Shaping an antibody for a CENPB-type helix-turn-helix domain

How can one binding surface cover an oily patch while also satisfying the charges and polar groups around it? This site sets leucine, methionine and tyrosine side chains beside aspartates, asparagines and exposed backbone, all spread over helices and loops. It belongs to the HTH CENPB-type domain of human Tigger transposable element-derived protein 6, and the binder is an antibody Fv.

Target sequence: QRKRMRSALYDDIDKAVFAWFQEIHAKNILVTGSVIRKKALNLANMLGYDNFQASVGWLNRFRDRHGIALKA

Starting antibody: VH: EVQLVESGGGLVKPGGSLRLSCAASGFTFSDHRMHWVRQTPEKRLEWVATINTNGNEKYFPDSVKGRFTISRDNAKNSLYLQMNSLRAEDTAVYYCARTTGYYDGNKYNIIDVWGQGTTVTVSS VL: DIVMTQTPLSLSVTPGQPASISCKSSQRVMVFMGLSFLNWYLQKPGQSPQLLIYYASNRFSGVPDRFSGSGSGTDFTLKISRVEAEDVGVYYCMQIRDNRLTFGGGTKVEIK

Here is the predicted structure of the unmutated complex.
Amino acid sequence: QRKRMRSALYDDIDKAVFAWFQEIHAKNILVTGSVIRKKALNLANMLGYDNFQASVGWLNRFRDRHGIALKA
Amino acid sequence: EVQLVESGGGLVKPGGSLRLSCAASGFTFSDHRMHWVRQTPEKRLEWVATINTNGNEKYFPDSVKGRFTISRDNAKNSLYLQMNSLRAEDTAVYYCARTTGYYDGNKYNIIDVWGQGTTVTVSS
Amino acid sequence: DIVMTQTPLSLSVTPGQPASISCKSSQRVMVFMGLSFLNWYLQKPGQSPQLLIYYASNRFSGVPDRFSGSGSGTDFTLKISRVEAEDVGVYYCMQIRDNRLTFGGGTKVEIK
């Protein structure tokens, strides 16, 4: 039986990735979407979240949730 | 109710092989990372193998690497341990264990359910 | 691999008295968002291990509040405020890091 929707269950990964992103950004280090996705996958593996994919769709929603603009 | 039931233990001579099975019920087996953990006659607990939810990744300590293989059949809710080149020090009770799934809320990578165990004795 | 050392190896406790078990790791245990990946298990006589405490200090469902865990880094403690007959068994700490699991050597708790 599901306890919550998939996006809600990944909230902890989202928060941890954003905290890391803020730390990197504060050091004036720019990161690509692929680096963000790799960070999220590494965290998911550490947590035992084998089904988390860190898809492009997840990345787009991550950026929207946190107000992160894409560079042109 | 969540259950894990091991089988396949027995007496085997050094150098022999044995295949253990674990039947899971009461939960969505394919959502959970699974482990084998053994308990020696001295009551030490030793991790033996881990397999991720789809079986793509498997992890072993050096003591059994190359001799033991872990697998799962998600359609049959079953976990397996193939043990080859058995040694006296492999004598133990072998437990099947479940890691919390992502539907378990904020419980990350926690072994929360153990089976009853199956006894493997490696002796001449 | 990370080594987990438990002390004492055994405890003999008068019913109703407190008990304390130490678990020390050779390296810092893994941390995620302030949560240390250090768990405690109890194996009662004739039974398989059961989860007591996860993330150093969180009681698992159904575990009485006389059990408490604390610690961080390399030093962890499990306390039983008032030992009861049903608490008899072997207690194990366990860590997971880099998908590798290591258990402490166990602490046998018995009633005297």

Every verdict on binding comes from a prediction, and the structures too are computed rather than measured. Numbering runs sequentially along each chain. Each mutant is made from, and compared with, the best design so far, called the template.

What happens when heavy-chain N52R, G105R and Y108F are combined? Asn52 rests against target Asp50, and Gly105 grazes target Arg4 and Tyr49. Tyr108 hydrogen-bonds to target Asp12 and lies against Leu47 and Tyr49.

Result: Predicted binding is about the same. Arg52 forms a salt bridge with target Asp50, and Arg105 bonds to the backbone of target Ala8. However, Phe108 has no hydroxyl for Asp12, and heavy-chain Tyr102 loses target Tyr10 and Asn51, so gains and losses may cancel.

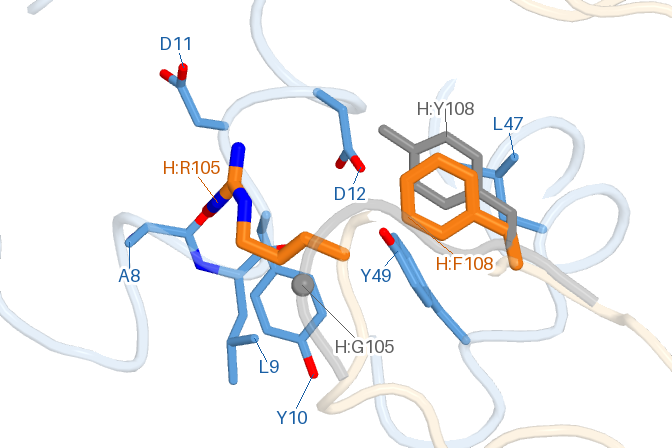
Heavy-chain Y108F and G105R near target Ala8, Leu9, Asp12, Leu47 and Tyr49, with old side chains gray, new ones orange and target residues blue. Dashes in these pictures mark polar contacts in a single prediction; the text counts only contacts that most of the models share.

What does heavy-chain R33Y do? The template's Arg33, in CDR-H1, makes a salt bridge with target Asp50.

Result: Predicted binding is far weaker. The tyrosine cannot be placed reliably, so its contacts are unknown, but removing the positive partner of Asp50 is the likely cause.

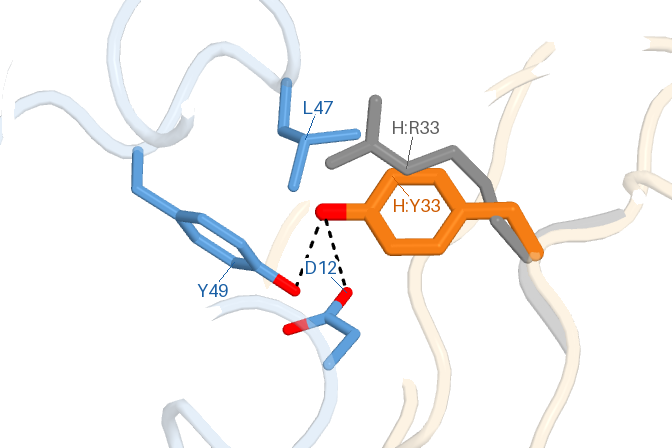
Heavy-chain R33Y, with the old binder laid onto the new pose, near target Asp12, Leu47 and Tyr49.

How does heavy-chain G105R fare alone? This CDR-H3 glycine only brushes target Arg4 and Tyr49.

Result: The modelled interface holds level. The arginine bonds to the backbone of target Ala8 and Leu9, while heavy-chain Tyr102 again loses target Tyr10, which may offset the gain.

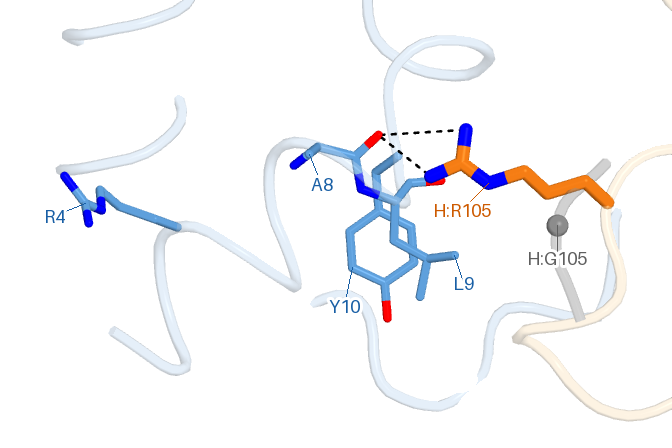
Heavy-chain G105R beside target Arg4, Ala8, Leu9 and Tyr10.

And heavy-chain N52R alone? Asn52, in CDR-H2, sets a neutral amide against target Asp50.

Result: The change is predicted to improve binding, and this mutant becomes the template. Arg52 makes a salt bridge with target Asp50 and also touches Asn45, so charge and reach probably both help. Its two companion changes in the first mutant apparently masked this benefit.

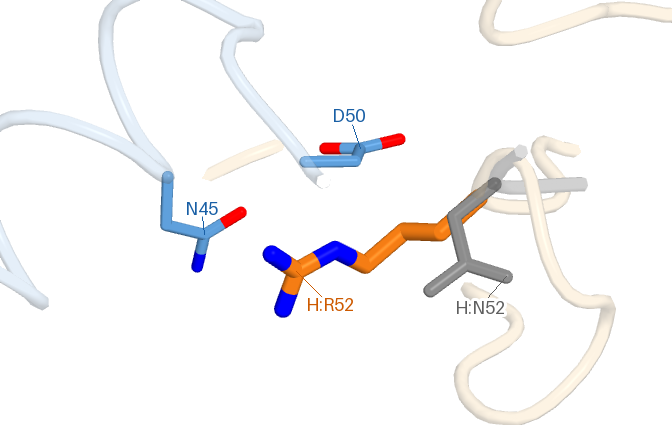
Heavy-chain N52R beside target Asn45 and Asp50.

What comes of heavy-chain G105S, N106G and N109R, all in CDR-H3? Gly105 now has no consistent contact, and Asn106 skims target Asp12 and Tyr49. Asn109 hydrogen-bonds to the backbone of target Met46, pairs main chain to main chain with Leu47, and rests on Leu47 and Gly48.

Result: Predicted binding hardly moves, and the template stays. Ser105 bonds to target Asp12, and Arg109 to the backbone of target Asn45 and Met46. The main-chain bond with Leu47 disappears, as do bonds from heavy-chain Arg33 to Asn45, suggesting an even trade.

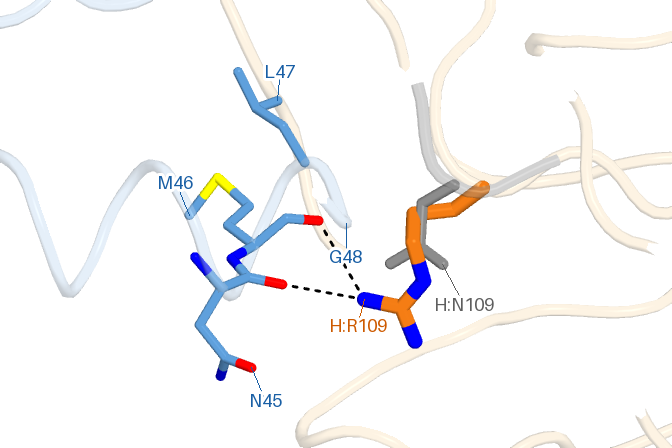
Heavy-chain N109R beside target Asn45, Met46, Leu47 and Gly48.

What is the effect of heavy-chain N109V? It puts a small, branched hydrocarbon in place of the asparagine that bonds to the target backbone at Met46 and Leu47.

Result: There is no clear difference in predicted binding. Valine loses both bonds but still touches Leu47. New hydrogen bonds, from heavy-chain Arg52 to the backbone of target Asp50 and from heavy-chain Tyr59 to target Asn45, may compensate.

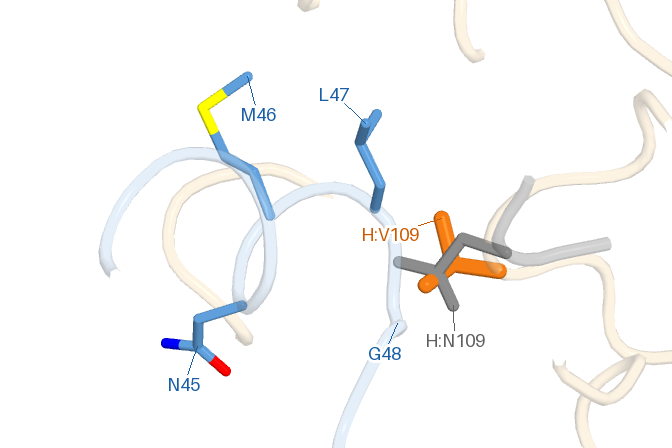
Heavy-chain N109V with target residues Asn45 through Gly48.

What follows from heavy-chain R52Q? Arg52 touches target Asn45 and pairs its charge with Asp50.

Result: Predicted binding is comparable, so the template keeps arginine. Glutamine hydrogen-bonds to both target residues, and heavy-chain Asp31 gains a salt bridge with target Arg2. A neutral side chain can apparently serve here if it is polar and long enough.

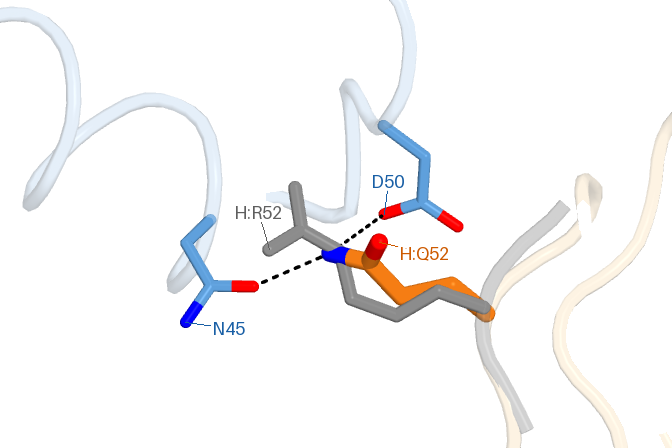
Heavy-chain R52Q beside target Asn45 and Asp50.

How about heavy-chain N109L? Asn109 lies against target Leu47 and Gly48 and bonds to the backbone of Met46 and Leu47.

Result: The modelled interface deteriorates, and the change is dropped. Leucine still touches Leu47 and Gly48, but the hydrogen bonds vanish, the antibody shifts, and heavy-chain Tyr102 leaves target Tyr49. Valine lost the same bonds without penalty, so leucine's larger nonpolar shape may be what fits poorly.

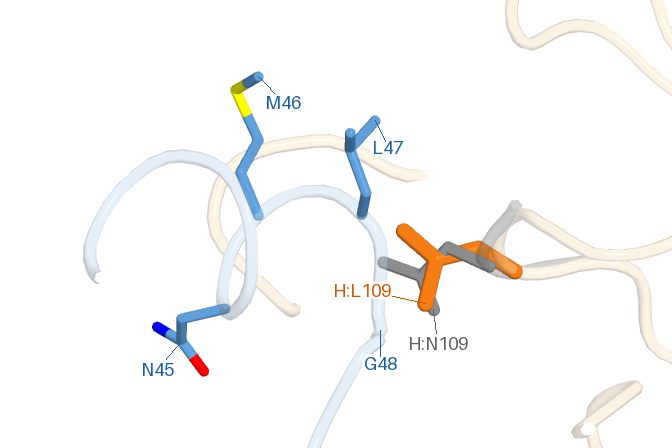
Heavy-chain N109L with target residues Asn45 through Gly48.

What if heavy-chain Y102W and N109M join light-chain F32W? Tyr102 lies on target Leu9 and Tyr49, and Asn109 holds the target backbone. Phe32, in CDR-L1, covers target Asp12, Ala16, Leu43 and Leu47.

Result: Together they are predicted to impair binding, and none is kept. Trp102 additionally reaches target Lys3, Tyr10 and Asn51, Trp32 exchanges target Asp12 for Met46, and Met109 loses the backbone bonds. Wider contact need not mean better fit. Methionine may repeat leucine's problem, but no single change can be blamed.

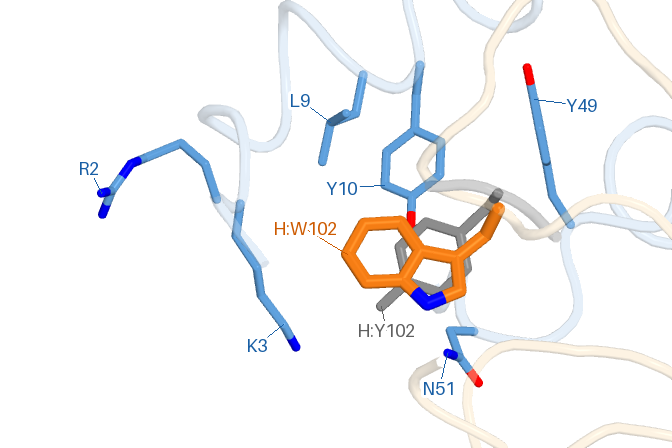
Heavy-chain Y102W among target Lys3, Leu9, Tyr10, Tyr49 and Asn51.

What does heavy-chain N106G bring? It removes a side chain that only grazes target Asp12 and Tyr49.

Result: Predicted binding is essentially unchanged, and the template stands. Glycine keeps the same faint contacts, while target Asn45 trades heavy-chain Arg52 for bonds with heavy-chain Tyr59 and light-chain Asn99. The Asn106 side chain seems to contribute little.

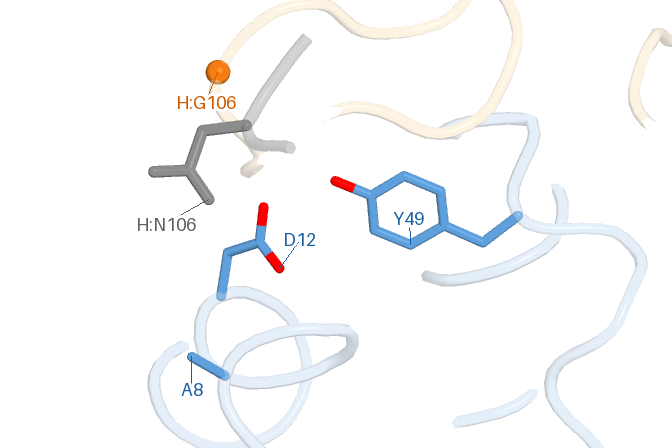
Heavy-chain N106G near target Ala8, Asp12 and Tyr49.

How does heavy-chain I111V fare? Ile111, in CDR-H3, has no lasting contact with the target, and valine is one carbon smaller.

Result: The modelled interface improves, making this mutant the template. Val111 also stays clear of the target, although light-chain Asn99 gains a hydrogen bond to target Asn45. An indirect effect on loop packing is possible, but the contacts do not establish a cause.

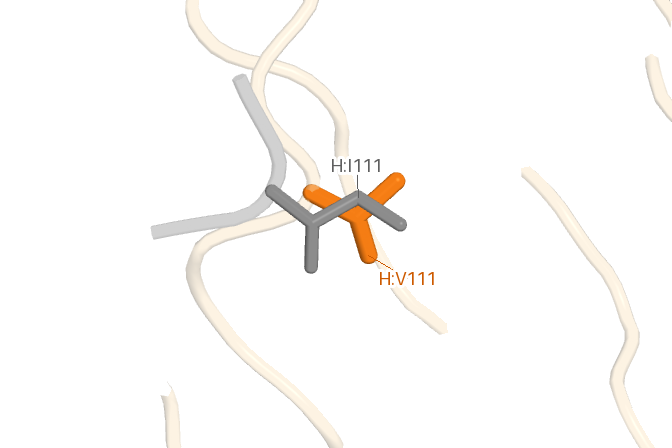
Heavy-chain I111V, with no target residue close enough to be drawn.

What happens with heavy-chain K107Y? Lys107, also in CDR-H3, has no regular partner on the target.

Result: Predicted binding stays level, so the template keeps lysine. The tyrosine meets target Lys3, and heavy-chain Gly26 and Thr28 pick up target Gln1 and Arg2. These contacts at the end of the target chain appear to add little.

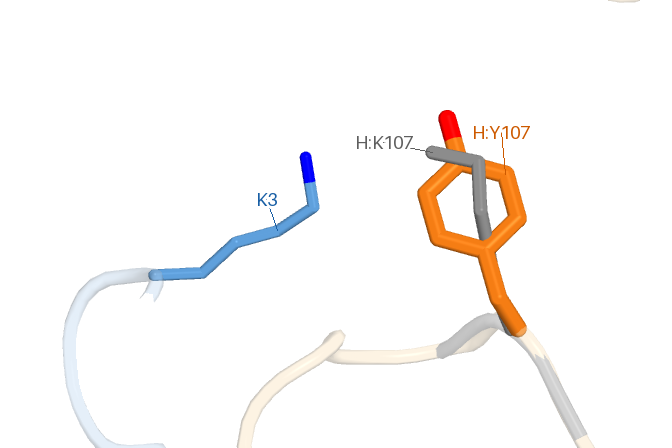
Heavy-chain K107Y beside target Lys3.

What about heavy-chain R52K? It keeps the positive charge where Arg52 touches target Asn45 and forms a salt bridge with Asp50.

Result: The modelled interface neither improves nor deteriorates, and the template is retained. Lysine hydrogen-bonds to Asn45 and rests on Asp50 without a salt bridge. As with glutamine, reaching both residues seems to be enough.

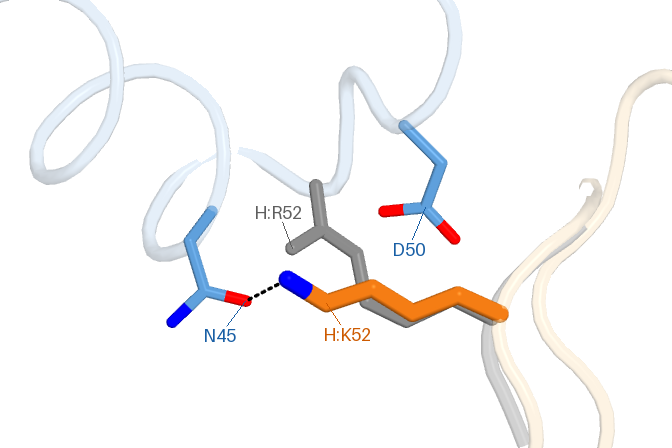
Heavy-chain R52K beside target Asn45 and Asp50.

What do heavy-chain R52K, K107Y and V111I do together? Arg52 engages target Asn45 and Asp50, whereas Lys107 and Val111 have no stable target contacts.

Result: Predicted binding is slightly stronger, and this mutant becomes the template. Lys52 bonds to Asn45 and touches Asp50, Tyr107 just brushes target Arg2, and the restored Ile111 stays away from the target. The first two changes were neutral separately, and valine was earlier preferred at 111, so the small gain seems to depend on the combination. The contacts do not explain it.

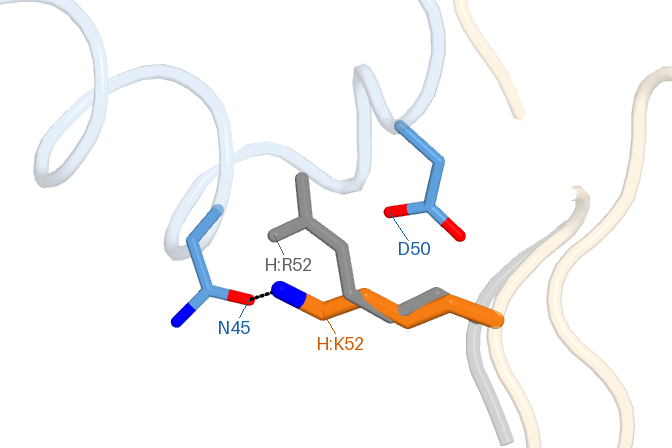
Heavy-chain R52K in the combined mutant, beside target Asn45 and Asp50.

This last mutant is the best overall, differing from the start only by heavy-chain N52K and K107Y. Its predicted binding is far stronger than the starting antibody's, though confidence in the modelled interface is moderate.

Final antibody: VH: EVQLVESGGGLVKPGGSLRLSCAASGFTFSDHRMHWVRQTPEKRLEWVATIKTNGNEKYFPDSVKGRFTISRDNAKNSLYLQMNSLRAEDTAVYYCARTTGYYDGNYYNIIDVWGQGTTVTVSS VL: DIVMTQTPLSLSVTPGQPASISCKSSQRVMVFMGLSFLNWYLQKPGQSPQLLIYYASNRFSGVPDRFSGSGSGTDFTLKISRVEAEDVGVYYCMQIRDNRLTFGGGTKVEIK

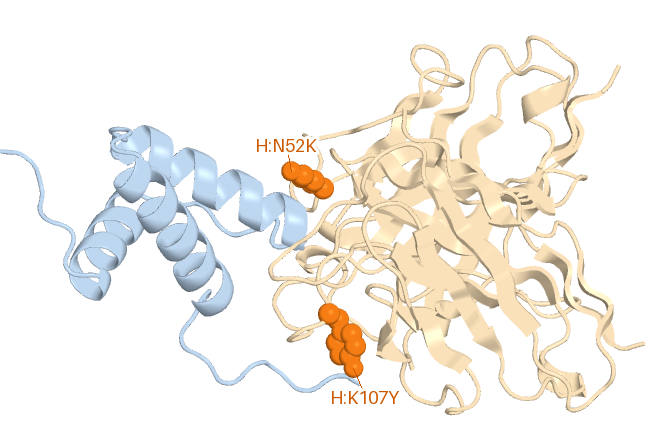
The whole final complex, with the target pale blue, the antibody pale orange and the side chains changed by heavy-chain N52K and K107Y as orange spheres.

What, then, does this target want from a binder? The predictions favor long polar side chains around target Asn45 and Asp50. Heavy-chain Arg33 supplies the salt bridge, while arginine, lysine and glutamine perform similarly at heavy-chain position 52, each reaching further than asparagine.

The favored designs also retain an aromatic cover: light-chain Phe32 over target Ala16, Leu43 and Leu47, heavy-chain Tyr102 against target Tyr49, and heavy-chain Tyr108 on target Leu47 and Tyr49 with a hydrogen bond to Asp12. None of these was changed alone, so their individual worth is uncertain. Heavy-chain Asn109 suits the exposed target backbone at Met46 and Leu47, although valine is tolerated, as is arginine alongside other changes.

The predictions argue against tyrosine at heavy-chain 33, leucine at heavy-chain 109, and the bulky combination of two tryptophans with methionine. They give little reward for simply adding contacts from heavy-chain positions 105 and 107.